Mutations in a minibinder against a SnoaL-like domain-containing protein

The target was a SnoaL-like domain-containing protein from an unclassified Novosphingobium.

Target sequence: MPAAALAADPVSPPPAAAPAGSQAAMLTSPDPQLASNKKLVFDFWRVVIEAQNLDRAGDFLAEDYLQHNPNVPTGRAGFVRFFTPYAHASAPVAEIRGGLISITAERDIVVLAFARQMPGKTPQDKPFTTTAFDMFRVKDGRIVEHWDGDVPR

Starting binder sequence: MKRPAPAFVEELFYSEEEGRYMARIWVNYRLDGRYRARELVVPVEDVDFESHLNPPIVDIDRVLSR

A model of the two together, with the target as the first chain:
Amino acid sequence: MPAAALAADPVSPPPAAAPAGSQAAMLTSPDPQLASNKKLVFDFWRVVIEAQNLDRAGDFLAEDYLQHNPNVPTGRAGFVRFFTPYAHASAPVAEIRGGLISITAERDIVVLAFARQMPGKTPQDKPFTTTAFDMFRVKDGRIVEHWDGDVPR
Amino acid sequence: MKRPAPAFVEELFYSEEEGRYMARIWVNYRLDGRYRARELVVPVEDVDFESHLNPPIVDIDRVLSR
């Protein structure tokens, strides 16, 4: 029991702390290049990843971008081929829907952090919250590299 | 999974009636060439969290047929 044990335990663990501000605030930086880098990656995520507008991938990904997720092919063409079976294109919305915690940028790197709710091992087990990170390198207004924490499937 | 589609998970919650955790999700899909979106409540095991995709995926035909 935690030190303040008189409160009932929640049915699920609480989610990660809510972001400090709106997503618009996450996009700011006193360095205009960093703000621009954040916006590029933010728009990639909402347009291509969430809205599945794969025909827009060329607006964001360099043709030969490097993919470090072992399950996803390197290169823009490989990215599009990998995601095509999953694609149900929709109109992009103005914000990321997937639990965005923060957008961090320094030099040529941008990191998105997400809170994710995950199920327990069985349908009767409590869900938990974990964190996902996606790291990008930006060069000349394009994403040239991507990393995440995925492992071979 | 025959026709995967992204499922935006709004909530995982316990259903006393079902005796299990359920997922409230938004799904975008195409039917007869038209874009559609629906909010659904499905068993948590209908959502493929193991794909490690963000958002996770469902078999759209299975979840719509329930």

All structures and binding outcomes described here were computed, not measured.

The first candidate put serine in place of the binder's Tyr35 and leucine in place of Ile57, and predicted binding was unchanged. Ser35 traded packing against the target's Ser90 for a hydrogen bond to the backbone of Ala89. Leu57 still lay against the target's Tyr86, although the binder's Leu53 left that ring. The starting design was retained.

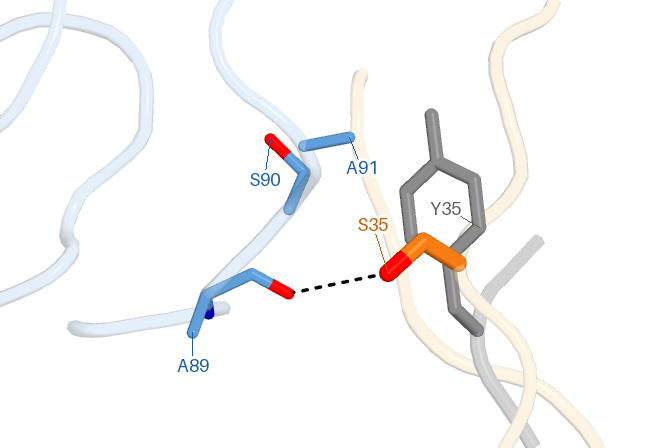
Serine (orange) in place of Tyr35 (gray), with the target's Ala89 and Ser90 (blue). The close-ups each come from a single predicted structure, whose polar contacts are dashed; a bond that most other predictions lack is treated as absent in the text.

Phenylalanine in place of Asn54 left the modelled interface about as good as before. This loop position kept its contacts with the target's Trp45 and Arg116 and added Phe114, while the binder's His52 reached the target's Asn71 and Phe82. The extra packing brought no evident advantage, and the mutation was dropped.

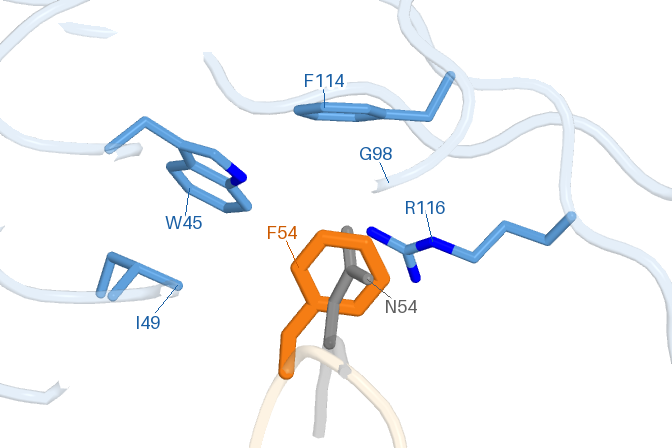
Phenylalanine in place of Asn54, with the target's Trp45, Phe114 and Arg116.

With tryptophan in place of Phe8 and aspartate in place of Glu11, predicted binding held steady. The larger ring stayed on the target's Glu50 but exchanged Arg97 for Ile49. Asp11 formed a hydrogen bond to the target's Gln117, which glutamate had only grazed. Neither mutation was kept.

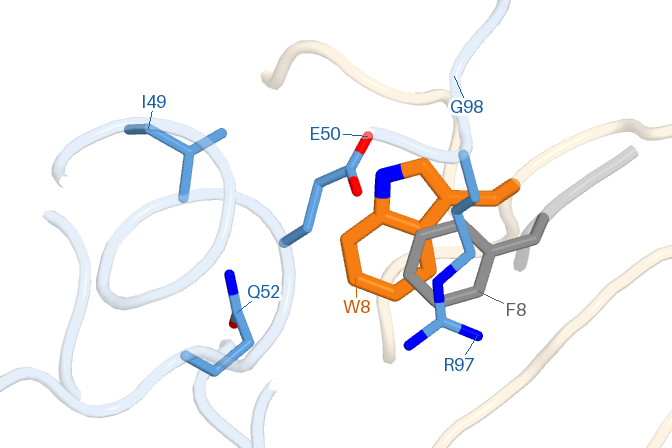
Tryptophan in place of Phe8, with the target's Ile49, Glu50 and Arg97.

Lysines in place of the binder's Glu45 and Glu50 made no appreciable difference to predicted binding. Both loop glutamates had been marginal, brushing the target's Pro123 and Arg153 respectively, which may explain why charge reversal was tolerated. The binder shifted, and its residues 19 to 21 lost their backbone hydrogen bonds with the target's Pro123 and Gln124. The starting design remained the best so far.

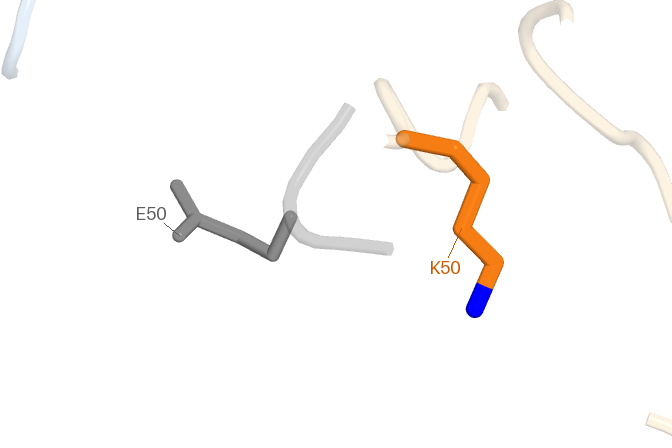
Lysine in place of the binder's Glu50, with the old binder laid onto the new pose.

Phenylalanine in place of Ala5, together with tryptophan in place of Tyr21, was predicted to impair binding. Phe5 met the target's His88, as alanine had. Trp21 stayed along the target's loop from Asp125 to Pro127 and bonded to the Asp125 backbone, but gave up Pro123 and Gln124. The binder's Gly19, Arg20 and Leu53 also lost contacts. This candidate alone could not assign the damage to either mutation, and both were discarded.

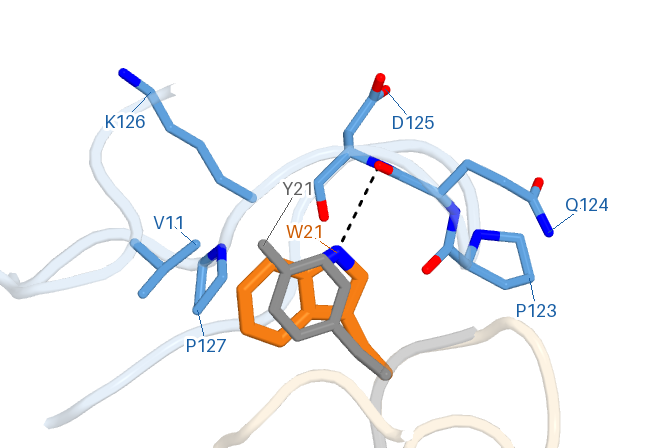
Tryptophan in place of Tyr21, with the target's loop from Pro123 to Pro127.

The next candidate carried histidine in place of Tyr35 and aspartate in place of Glu45, and the modelled interface neither improved nor deteriorated. Histidine rested on the target's Ser90 much as tyrosine had, and Asp45 made fuller contact with the target's Pro123. These conservative changes were not carried forward.

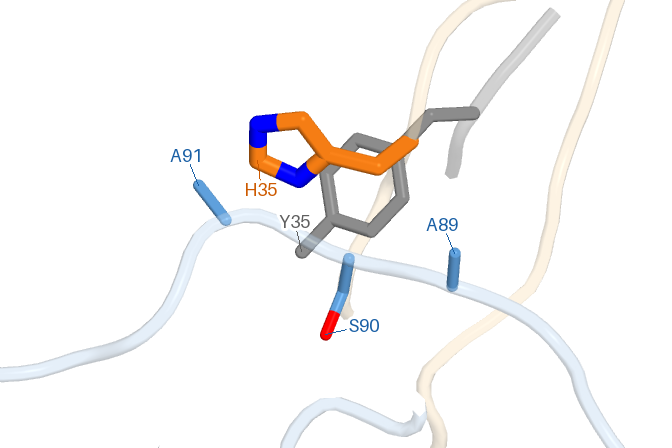
Histidine in place of Tyr35, with the target's Ala89 and Ser90.

Isoleucine in place of Tyr21 gave about the same predicted binding as the start. The tyrosine had stretched along the target's loop from Pro123 to Pro127, whereas the shorter, branched side chain reached only Pro127. The binder's Gly19 and Arg20 also let go of the loop, suggesting that this broad contact contributed little. Tyrosine stayed.

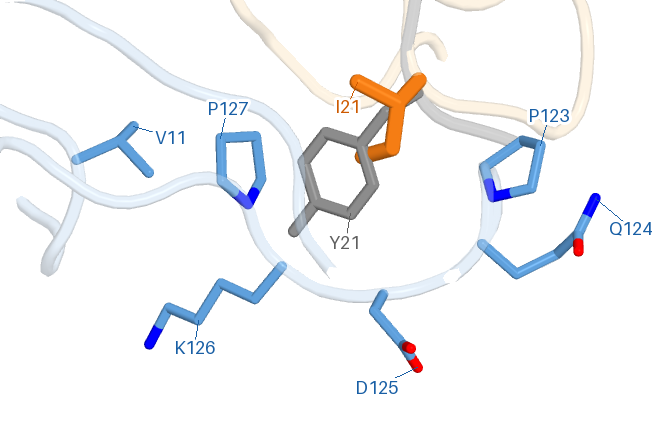
Isoleucine in place of Tyr21, with the target's loop from Pro123 to Pro127.

Glutamate in place of Pro6 and phenylalanine in place of Tyr29 had no clear effect on predicted binding. Glu6 kept the proline's contact with the target's Gln52 and found no new partner. Position 29 still only skimmed the target's His88, and the binder's Ala5 lost its contact there. The pair was set aside.

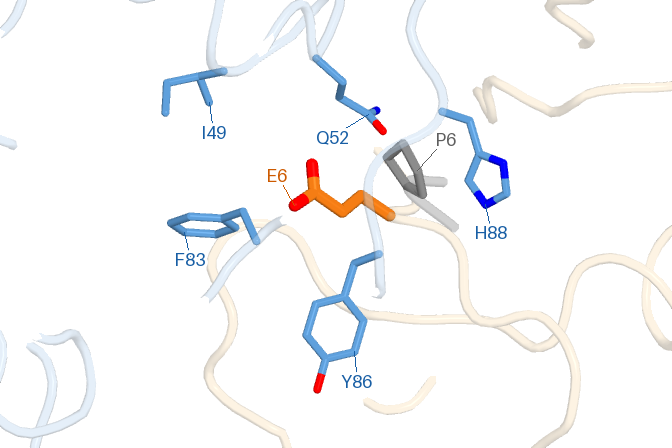
Glutamate in place of Pro6, with the target's Gln52, Tyr86 and His88.

Tryptophan in place of Tyr21, this time alone, left predicted binding level with the start and was not kept. The indole lay against the target's Val11, Lys126 and Pro127, and the backbone hydrogen bonds to Pro123 and Gln124 again disappeared. The earlier impairment therefore probably came from the binder's Phe5, alone or in combination with Trp21.

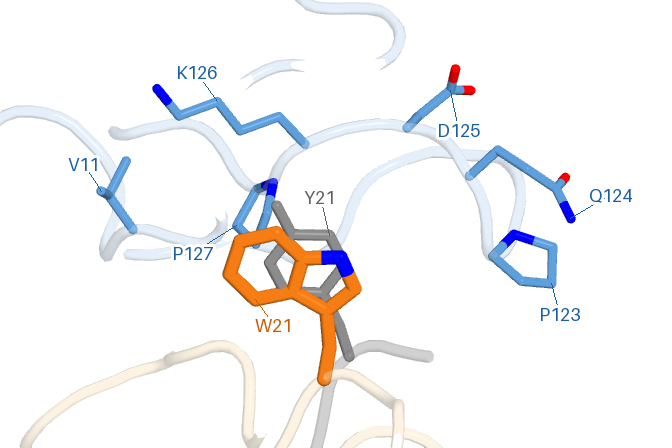
Tryptophan in place of Tyr21, with the target's Val11, Lys126 and Pro127.

With leucine in place of Pro6, predicted binding was much stronger. Proline had packed against the target's Gln52, while leucine touched both Gln52 and Tyr86. Its longer nonpolar side chain plausibly covered aromatic surface that proline could not reach and that charged glutamate suited poorly. The binder's Asn28 also gained packing and a hydrogen bond with the target's His88, and Glu45 settled against the target's Pro123, while the binder's Ala5, Gly19 and Arg20 lost contacts. Some of the benefit may thus have been indirect. This candidate became the best design so far and the basis for further mutation.

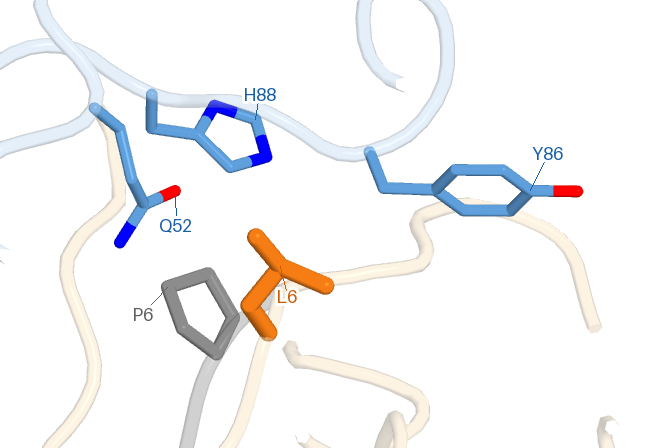
Leucine in place of Pro6, with the target's Gln52, Tyr86 and His88.

Isoleucine in place of Val44 was predicted neither to improve nor to impair binding. The slightly larger side chain kept the target's Pro123 and added Pro119, but more nonpolar contact with this loop seemed to count for little. Valine was retained.

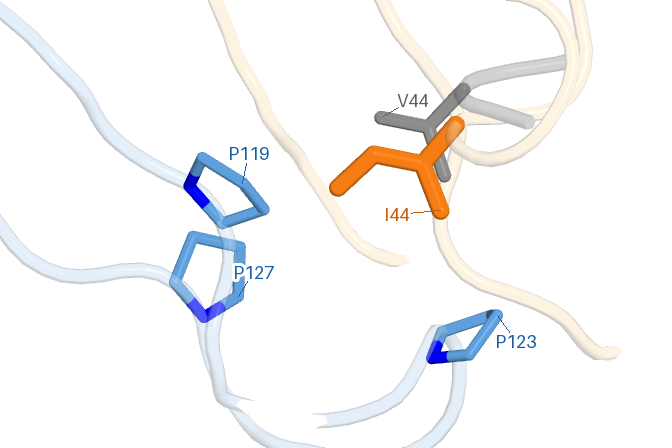
Isoleucine in place of Val44, with the target's Pro119 and Pro123.

When leucine stood in place of Pro4, the modelled interface deteriorated. Packing against the target's Tyr86 and the backbone hydrogen bond to His88 both survived, and the binder's Tyr35 even gained contact with that histidine, so the contacts did not explain the result. Proline, which was kept, may have helped by restraining the backbone.

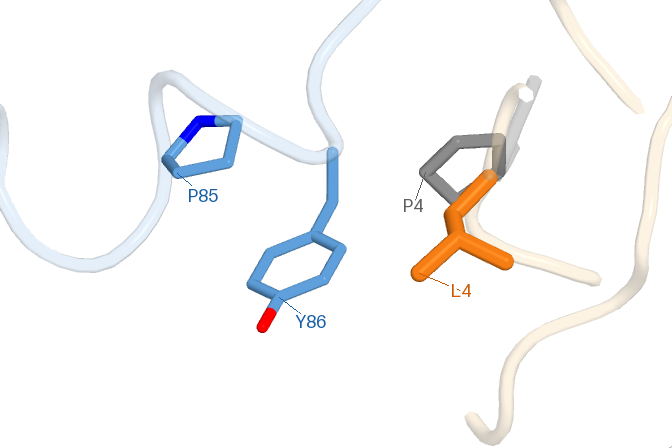
Leucine in place of Pro4, with the target's Pro85 and Tyr86.

Glycine in place of Asn28 and arginine in place of Tyr35 made predicted binding much weaker. The asparagine had hydrogen-bonded to the target's Ser90 and the backbone of His88, whereas glycine, lacking a side chain, scarcely reached His88. Arg35 lay against the target's Ala89, as Tyr35 did in the best design so far. The binder shifted, regaining contacts with the target's Pro123 while its own Ile57 left the target's Tyr86. Loss of the amide was a plausible cause, though neither mutation was tested alone. Both were rejected.

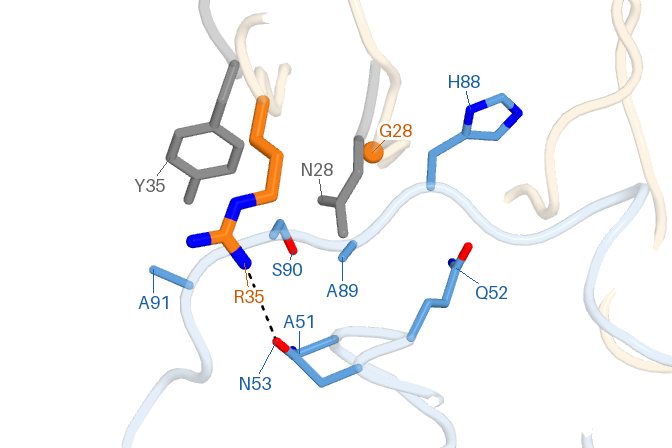
Glycine in place of Asn28 and arginine in place of Tyr35, with the target's His88, Ala89 and Ser90.

Glycine in place of Tyr35 left predicted binding essentially where it was and was not adopted. Contact with the target's Ala89 nearly vanished, while the binder's Asn28 added packing with the target's Gln52 and a hydrogen bond to the Ala51 backbone. The tyrosine ring appeared dispensable, which pointed to the missing asparagine or the added arginine as the preceding candidate's problem.

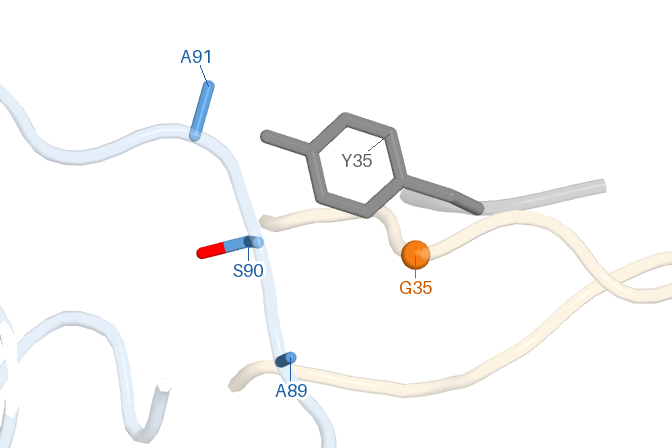
Glycine in place of Tyr35, with the target's Ala89 and Ser90.

With glutamine in place of Leu31 and asparagine in place of Tyr35, the modelled interface improved. Where tyrosine had simply rested on the target's Ala89, Asn35 hydrogen-bonded to that residue's backbone and packed against His88. The binder's Asn28 gained contact with the target's Gln52, although Pro4 lost its backbone hydrogen bond. A small amide suits exposed loop backbone, but Ser35 had made a similar bond without benefit. Position 31 had no lasting target contact before or after, yet an indirect contribution could not be excluded. Both mutations joined Leu6 in the best design so far.

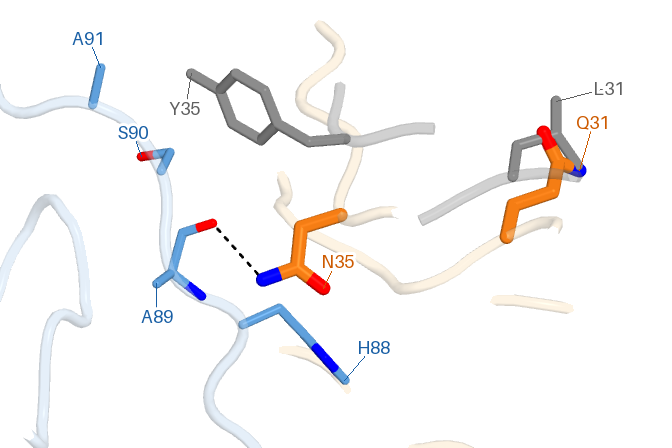
Asparagine in place of Tyr35 and glutamine in place of Leu31, with the target's His88, Ala89 and Ser90.

Lysine in place of Glu10 and alanine in place of Leu53 produced no real change in predicted binding. Lysine abolished a salt bridge with the target's Arg97, and alanine gave up packing against the target's Phe82 and Tyr86. The binder's His52 moved from the target's Arg153 onto those rings, perhaps compensating. The mutations were not kept.

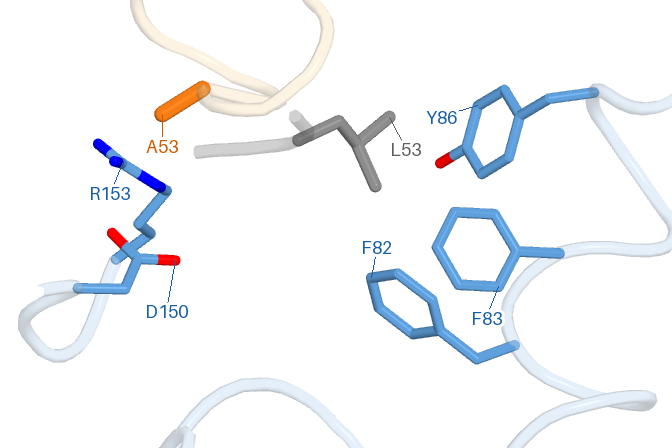
Alanine in place of Leu53, with the target's Phe82, Tyr86 and Arg153.

The best design overall carried leucine in place of Pro6, glutamine in place of Leu31 and asparagine in place of Tyr35. Its interface was modelled with confidence, and its predicted binding was much stronger than that of the start.

Final binder sequence: MKRPALAFVEELFYSEEEGRYMARIWVNYRQDGRNRARELVVPVEDVDFESHLNPPIVDIDRVLSR

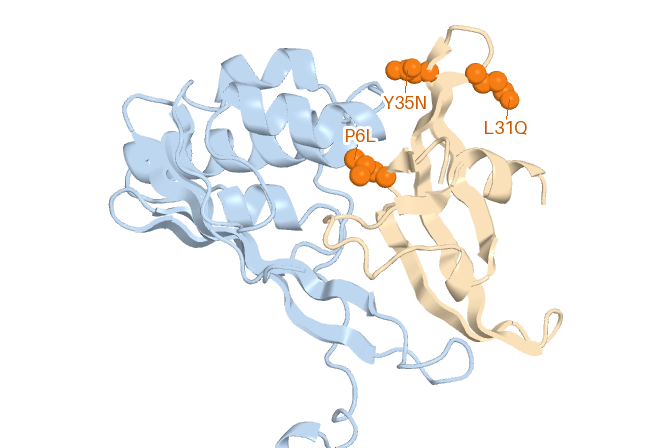
The final complex, with the target pale blue, the binder pale orange and the mutated side chains as orange spheres.

The predictions favored a binder that engaged the target's Gln52, Tyr86 and the loop from His88 to Ser90. The clearest preference was for nonpolar leucine at binder position 6, which joined Pro4, Leu53 and Ile57 around the target's tyrosine. Small hydrogen-bonding amides at positions 28 and 35 appeared to suit the adjacent loop, with Asn35 favored in company with Gln31. The binder's Phe8, Leu12, Tyr21, Trp26 and Phe49 supplied further packing, but larger side chains at positions 8, 21, 44 and 54 brought no predicted gain, and backbone hydrogen bonds to the target's Pro123 and Gln124 seemed expendable. The predictions disfavored leucine at position 4, phenylalanine at 5 with tryptophan at 21, and above all glycine at 28 with arginine at 35.